The target is a bacterial YCII-related domain-containing protein with this sequence: MKHFLALAILCCLGFTASAQTQNPNYDKALADSLGADAYGMKPYVLAILKTGPNTTTDKEKLNDYFRGHMENIGRLAKEGKLVVAGPLGKNDKNYRGIFILDVKTVEEAQKLVETDPAIKAKVFEVELYLWYGSAALPVYLEAHSRIEQQKP

The starting design is a 92-residue minibinder: GIRARLAHLKGMRAFGKALIKFLYAMRAHLKKEVKEAKENGASEDYLEELQLMLAIVKILITMMKKAYKEVLKQIKAAKQFIRQTQGPVDDD

The two are predicted to dock like this:
């Protein structure tokens, strides 16, 4: 019996060590609070904004659409739904910008982007993709709030 | 890579399940031995040794069940990682 118990102790200790993460810096409370999986990741939705079929040149309408677009970005960010927003540089694909949305499904993301008056008016179109990224992604927002001298 | 990691985790799952089953068998055997030692008037040193071994097995079971749950969590995460980055996974 003692030999079997000694073997069982060694097997259990080895199994437990093998089951543990190899990251000595792992912080379970932080991982749980951020919704991280075992790889520190979570699902988001990537939105790619493109030039839409509404090619109006009416400056008053365009100014209203752009103002509504920027207000909607600010609102979604304040609600914690929009983590990344940024314009793309000039390119041959008519890709105008990206969002990373902190929602789990394309259906949820579609509802959020449809609240944007520029998207409603088809000045922009949007493509939505499930995106697997770091669960720590939203953490940068605290630092961002401290480095913007003026809001856009 | 991640597929090799998943295969390793599946091996750990099978081994962990077998080890837990073995520990339950050890616990049952030691419980029987303690009962028989008391009935047969065994020395107090021998009875104390059996009771210590039983206590150790109970601790090992608790430790193994916790570690086994961690392996299951990692399998789920590895499968999700593969689905998000590569394509379908073998769910077996």
């Amino acid at each position: 019996m003692k030999h079997f118990l000694a073997l069982a102790i060694l097997c259990c200790l080895g199994f437990t060590a093998s089951a543990q993460t190899q990251n000595p810096n792992y912080d379970k409370a932080l991982a749980d609070s951020l919704g991280a999986d075992a790889y520190g990741m979570k699902p988001y939705v990537l939105a790619i904004l493109k030039t839409g079929p509404n090619t109006t040149t009416d400056k008053e309408k365009l100014n209203d659409y752009f103002r509504g677009h920027m207000e909607n970005i600010g609102r979604l960010a304040k609600e914690g739904k929009l983590v990344v927003a940024g314009p793309l540089g000039k390119n041959d694909k008519n890709y105008r910008g990206i969002f990373i949305l902190d929602v789990k499904t394309v259906e949820e993301a579609q509802k959020l982007v449809e609240t944007d008056p520029a998207i409603k008016a088809k000045v922009f179109e949007v493509e939505l993709y499930l995106w697997y990224g770091s669960a720590a992604l939203p953490v940068y927002l605290e630092a961002h709030s401290r480095i913007e001298q003026q809001k856009p | 890579g991640i597929r090799a990691r998943l295969a390793h985790l599946k091996g750990m799952r099978a081994f962990g399940k077998a080890l837990i089953k073995f520990l339950y068998a050890m616990r049952a055997h030691l419980k029987k031995e303690v009962k028989e030692a008391k009935e047969n008037g065994a020395s107090e040193d021998y009875l104390e040794e059996l009771q210590l071994m039983l206590a150790i097995v109970k601790i090992l079971i608790t430790m193994m069940k916790k570690a086994y749950k961690e392996v299951l969590k990692q399998i789920k995460a590895a499968k999700q990682f593969i689905r998000q980055t590569q394509g379908p996974v073998d769910d077996d």

The site has two parts. One is the target's largely hydrophobic N-terminal stretch, M1 to Q20, nearly all of it helical. Binder helices 1 and 2 lie against it with mostly nonpolar side chains, and binder E49 forms a salt bridge with target K2. The other is a patch made of target loop residues A38 and Y39 and strand residues M41 and Y132, met mainly by the far end of helix 2.

All structures and binding outcomes here are computer predictions, with nothing measured. Each mutant is compared with the parent sequence, meaning the best design so far, and its mutations are carried forward only if it ranks better.

## Mutant 1: M12R

M12R, in binder helix 1, comes out behind in the prediction. The methionine lies against target F15, S18 and A19. Arginine still reaches the first two and adds hydrogen bonds to S18 and the backbone of F15, but gives up A19. Binder V71 also loses target A19, and binder F81 loses target Y39. The new hydrogen bonds apparently do not repay the lost nonpolar packing, and M12 stays.

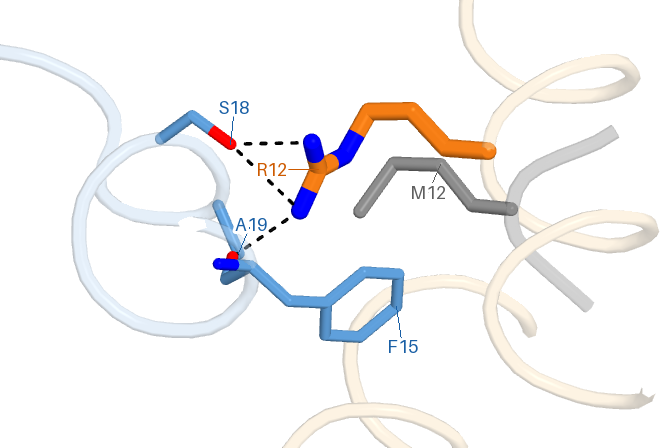
M12R beside target F15, S18 and A19, with the old side chain in gray, the new one in orange and target residues in blue. Each close-up shows one of several predicted models, with close polar atoms joined by dashes; the text follows the consensus of the predictions, so the two can differ.

## Mutant 2: E70M

With E70M in helix 2, predicted binding is essentially unchanged. The glutamate only grazes target A19, while methionine settles against Q20 at the end of the target helix. An added contact with this polar residue seems to be worth little, and the mutation is not kept.

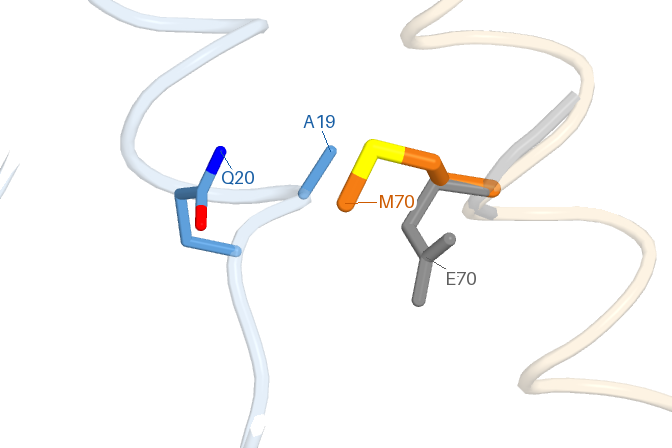
E70M near target A19 and Q20, with the old binder superimposed on the new pose.

## Mutant 3: V57K

V57K, in helix 2, is expected to reduce affinity. Valine sits at the edge of contact with target L5. The longer lysine reaches that leucine fully, but binder M26 no longer does. Placing a charge beside a hydrophobic target residue, while disturbing an existing partner, may explain the cost. The parent sequence keeps V57.

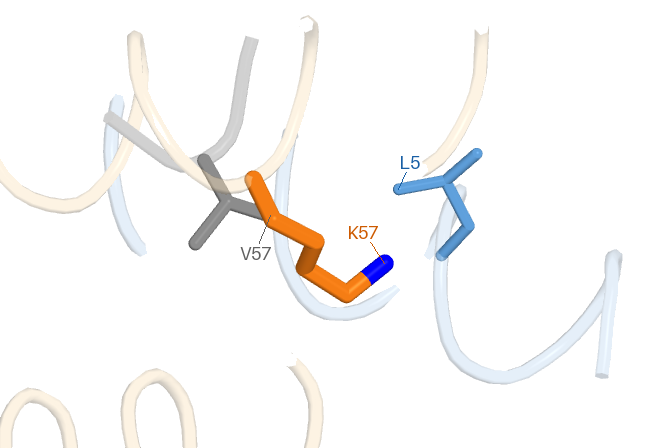
V57K next to target L5.

## Mutant 4: M63V and M64Y

Together, M63V and M64Y rank far worse. In the parent sequence these helix 2 methionines cover the middle of the target helix, M63 meeting target C12, L13 and T16, and M64 meeting target C12 and F15. The mutant cannot be placed reliably on the target, so its contacts are unknown. A short, branched valine and a bulky tyrosine plausibly fit less well than two flexible chains, but their effects cannot be separated. Both are dropped.

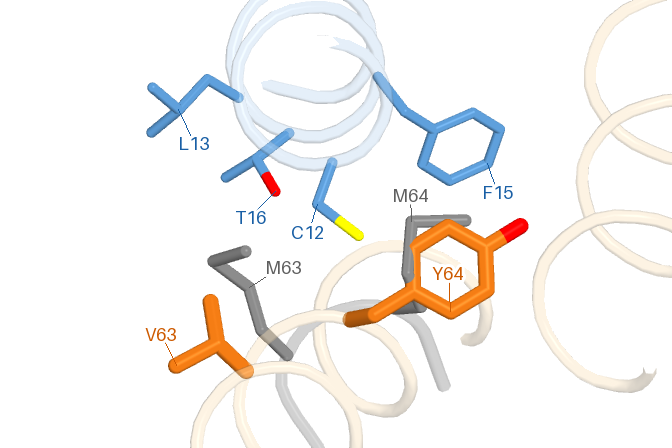
M63V and M64Y with target C12, L13, F15 and T16.

## Mutant 5: M12V and F81G

Predicted binding is weaker with M12V and F81G. Valine keeps target F15 but falls short of S18 and A19. In helix 2, glycine removes the ring that rests on target Y39 and Y132, leaving only a faint contact with Y132. Elsewhere, binder M63 loses target L13, binder Q74 gains target A38, and binder K73 comes near the like charge of target K28. Lost packing at either part of the site could be responsible, and neither mutation is retained.

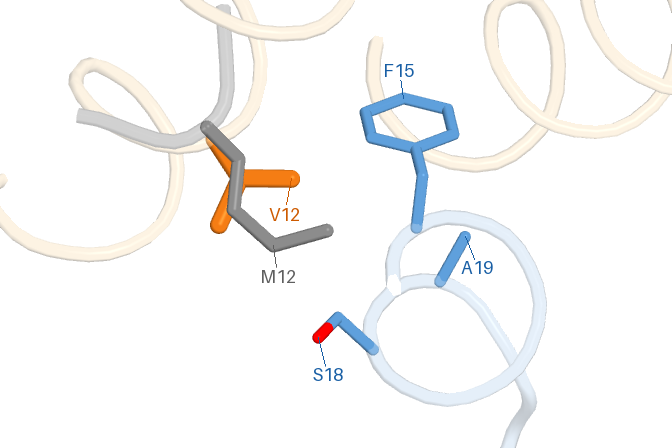
M12V beside target F15, S18 and A19.

## Mutant 6: M53F

M53F, in helix 2, ranks about level with the parent sequence. Phenylalanine meets the same target residues as methionine, M1, K2 and L5, although binder E49 stops packing against K2. The start of the target helix seems to accommodate either large nonpolar side chain, and M53 remains.

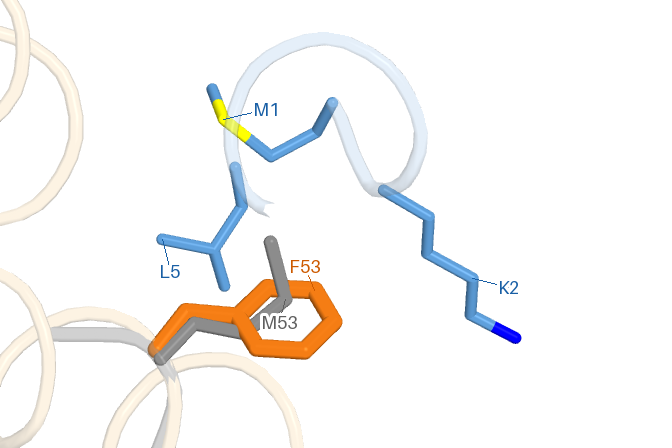
M53F among target M1, K2 and L5.

## Mutant 7: F81Y and Q84K

The pair F81Y and Q84K, late in helix 2, comes out ahead in the prediction. The partners do not change: binder residue 81 lies against target Y39 and Y132, and residue 84 against Y132. Tyrosine preserves the ring while adding a hydroxyl, and lysine offers a positive charge that can interact favorably with an aromatic face. Either might help, but the contacts do not settle the cause. Both mutations enter the parent sequence.

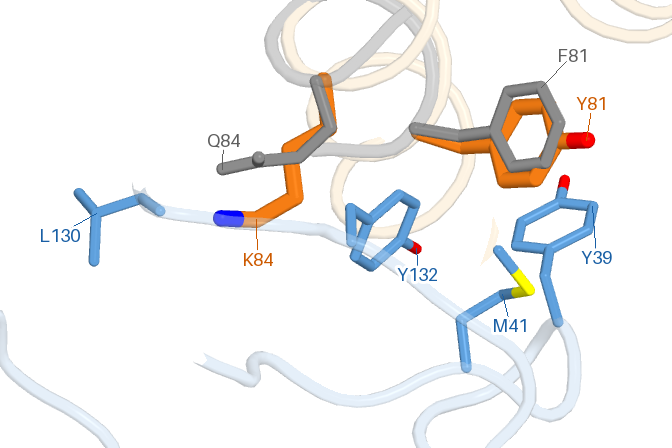
F81Y and Q84K with target Y39, M41, L130 and Y132.

## Mutant 8: I56F and Y68K

Combining I56F and Y68K in helix 2 makes no appreciable difference to predicted binding. Isoleucine spans target L5 and I9, whereas phenylalanine contacts only L5. Binder residue 68 just brushes target F15 as either tyrosine or lysine. The two changes may each be minor or may offset one another, and neither is carried forward.

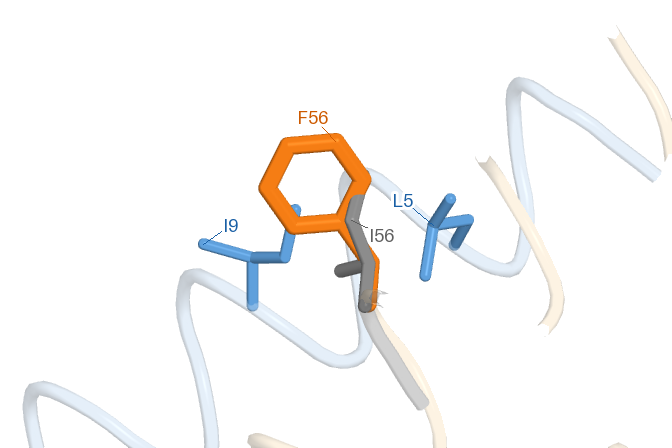
I56F beside target L5 and I9.

## Mutant 9: Y46K

Y46K leaves the ranking about where it is. Neither side chain at this helix 2 position makes a lasting contact with the target, which probably explains why exchanging a ring for a charge matters so little. The parent sequence keeps Y46.

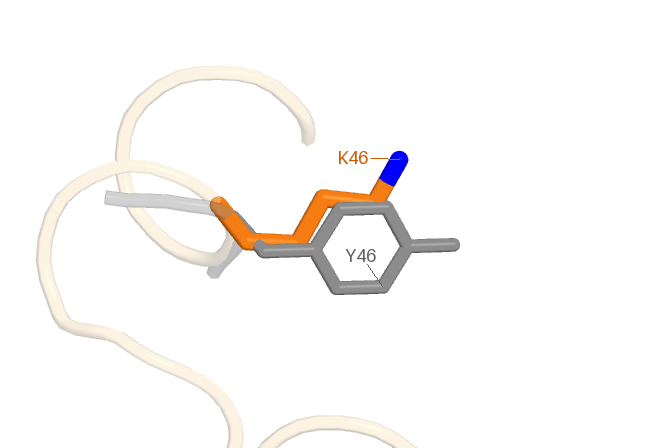
Y46K, with no target residue near enough to be drawn.

## Mutant 10: M53F

M53F, now made in the parent sequence carrying Y81 and K84, is again neutral in the prediction. The ring takes over the methionine's contacts with target M1, K2 and L5, and packing between binder E49 and target K2 is again lost. The changes at the other end of helix 2 do not appear to alter this position's tolerance, and M53 stays.

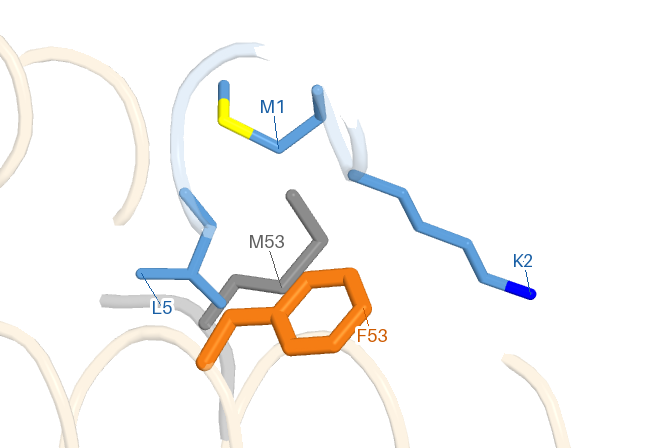
M53F with target M1, K2 and L5.

## Mutant 11: M12I and Y81I

M12I with Y81I is predicted to impair binding severely. Like valine before it, isoleucine at binder position 12 holds target F15 but misses S18 and A19. I81 still reaches target Y39 and Y132, though without an aromatic ring. Binder M63, V71 and K84 lose their contacts with target L13, F15 and Y132, respectively. The fit seems to loosen across both parts of the site, but neither mutation can be blamed alone. Both are discarded.

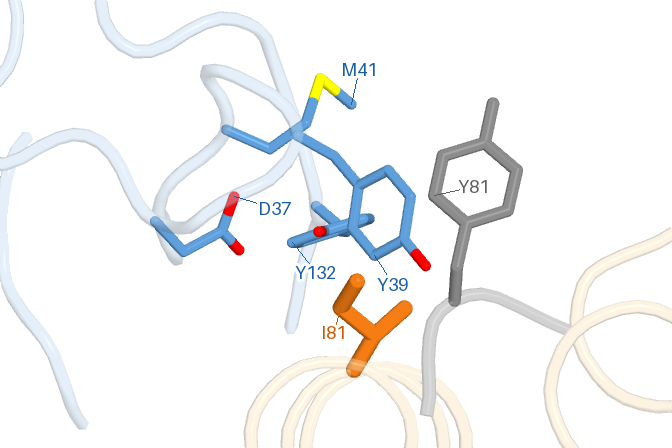
Y81I near target D37, Y39, M41 and Y132.

## Mutant 12: E70L

E70L is expected to enhance affinity. Glutamate skims target A19, and leucine makes similarly light contact with A19 and Q20, while binder M63 picks up packing against target T16 relative to the parent sequence. Removing the charge is unlikely to be the whole explanation, since methionine here is neutral in the starting design. Leucine may instead help seat helix 2 against the target. L70 joins the parent sequence.

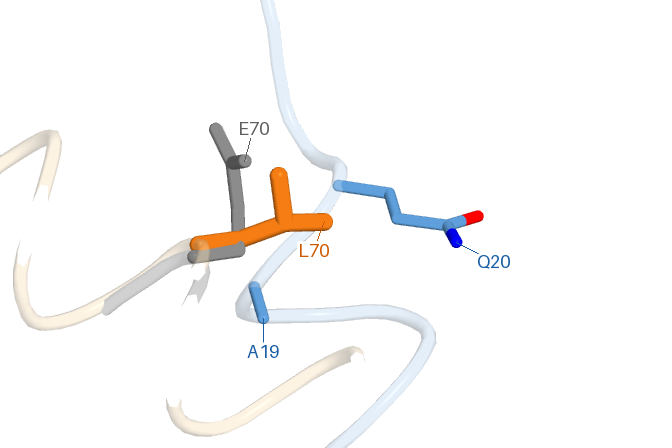
E70L beside target A19 and Q20.

## Mutant 13: K84M

K84M ranks worse. Lysine rests against target Y132, and methionine keeps that contact while extending to target P43 and L130. Binder A77 gains target Y39, but binder T85 loses target Y132. The broader packing does not account for the decline; the lysine's charge near the tyrosine ring, or the T85 contact, may matter more. K84 is retained.

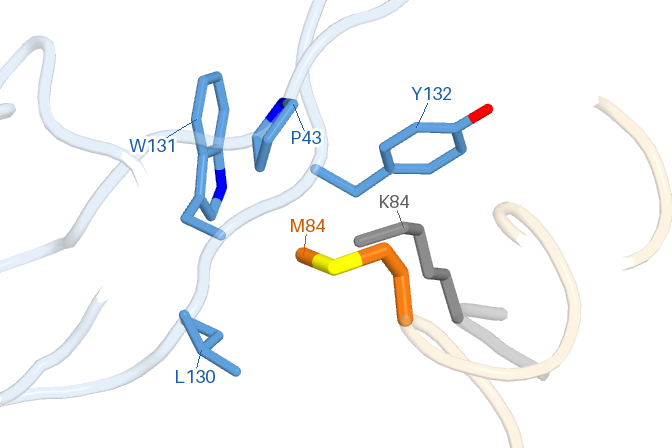
K84M with target P43, L130, W131 and Y132.

## Mutant 14: L19A

Predicted binding holds roughly steady with L19A in helix 1. Leucine covers target C11 and C12, while alanine has no stable target contact. Binder F15 also loses target C11, and binder F22 loses target F4. These losses would suggest a penalty, so perhaps this part of helix 1 contributes less than its contacts imply. The mutation is not adopted.

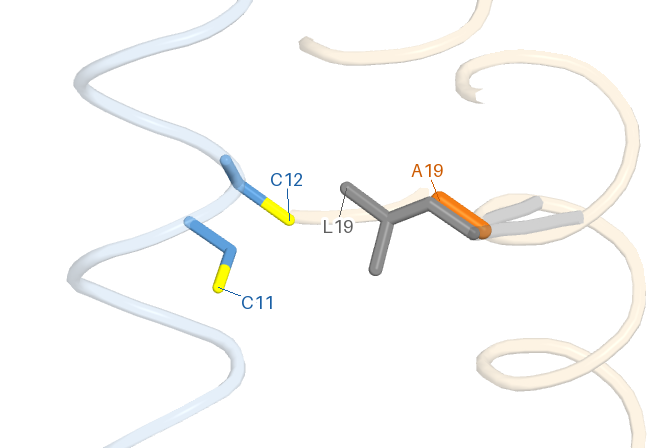
L19A near target C11 and C12.

## Mutant 15: A77D

With A77D in helix 2, predicted binding is stronger. Alanine is only just within reach of target A38 and Y39, whereas aspartate sits firmly against A38. A slightly longer side chain may close a gap at this loop while leaving its charge accessible to water, though no salt bridge or hydrogen bond appears. D77 is carried forward.

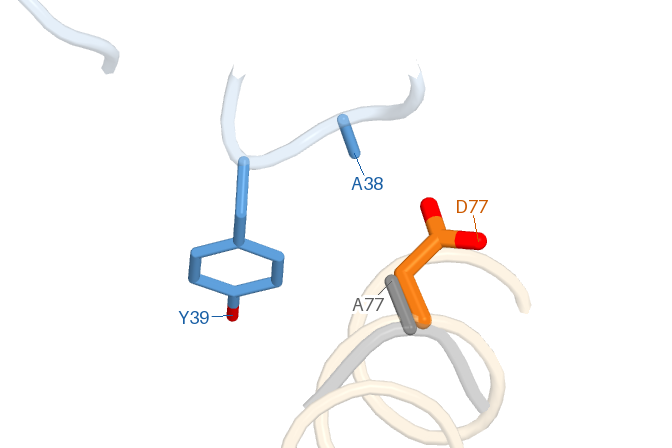
A77D beside target A38 and Y39.

## Mutant 16: L60A and A78V

L60A and A78V, both in helix 2, together come out behind in the prediction. Leucine nests among target A8, I9 and C12, and alanine keeps only marginal contact with the last two. Valine at binder position 78 turns a glancing contact with target Y39 into close packing. Binder F22 also gains target A8, and binder L70 gains target Q20. A hollow left by the leucine is the likelier cause, although it is not tested alone. Neither mutation is kept.

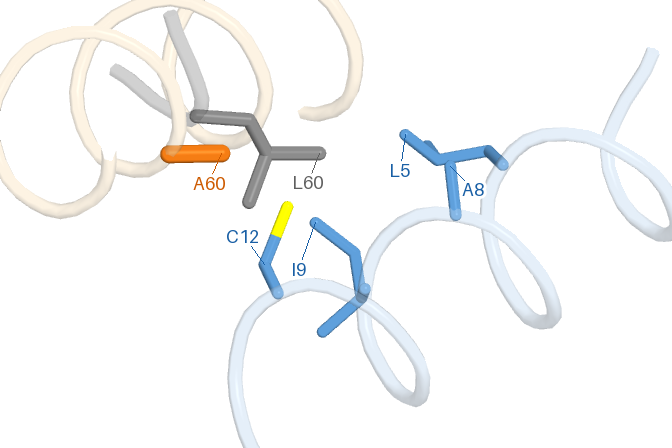
L60A with target L5, A8, I9 and C12.

## The final design

The best design carries E70L, A77D, F81Y and Q84K, all in helix 2, and ranks far better than the start, with a confidently predicted interface.

Its sequence is: GIRARLAHLKGMRAFGKALIKFLYAMRAHLKKEVKEAKENGASEDYLEELQLMLAIVKILITMMKKAYKLVLKQIKDAKQYIRKTQGPVDDD

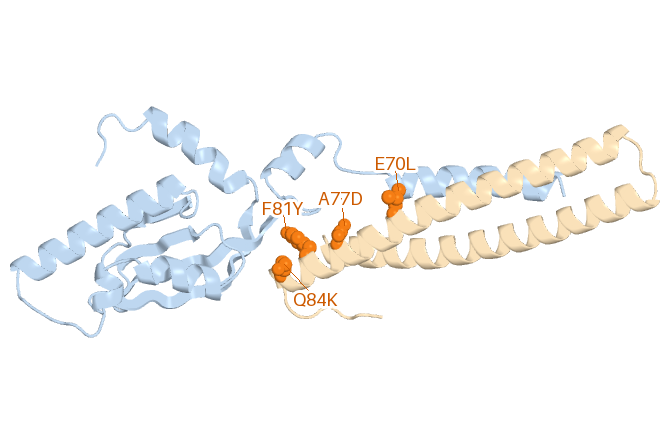
The whole final complex, with the target in pale blue, the binder in pale orange and the side chains that differ from the start as orange spheres.

## What this target wants

Along the target's N-terminal helix, the predictions favor long, nonpolar binder side chains: M12 against target F15, S18 and A19, and L60, M63 and M64 around target C12. Every mutant altering one of these ranks worse, though only M12 is changed alone. Binder position 53 accepts methionine or phenylalanine, and the changes tried at 19, at 46, and at 56 and 68 together make little difference. Near the end of the target helix, leucine is favored at binder position 70.

At the patch around target A38, Y39 and Y132, the predictions favor a more polar binder surface, with aspartate at 77 and the pairing of tyrosine at 81 with lysine at 84.

They disfavor arginine at binder position 12, lysine at 57 and methionine at 84, even though each makes new contacts. The paired mutations also argue, less directly, against shortening the side chains at 12, 60 or 63, placing tyrosine at 64, or removing the aromatic ring at 81.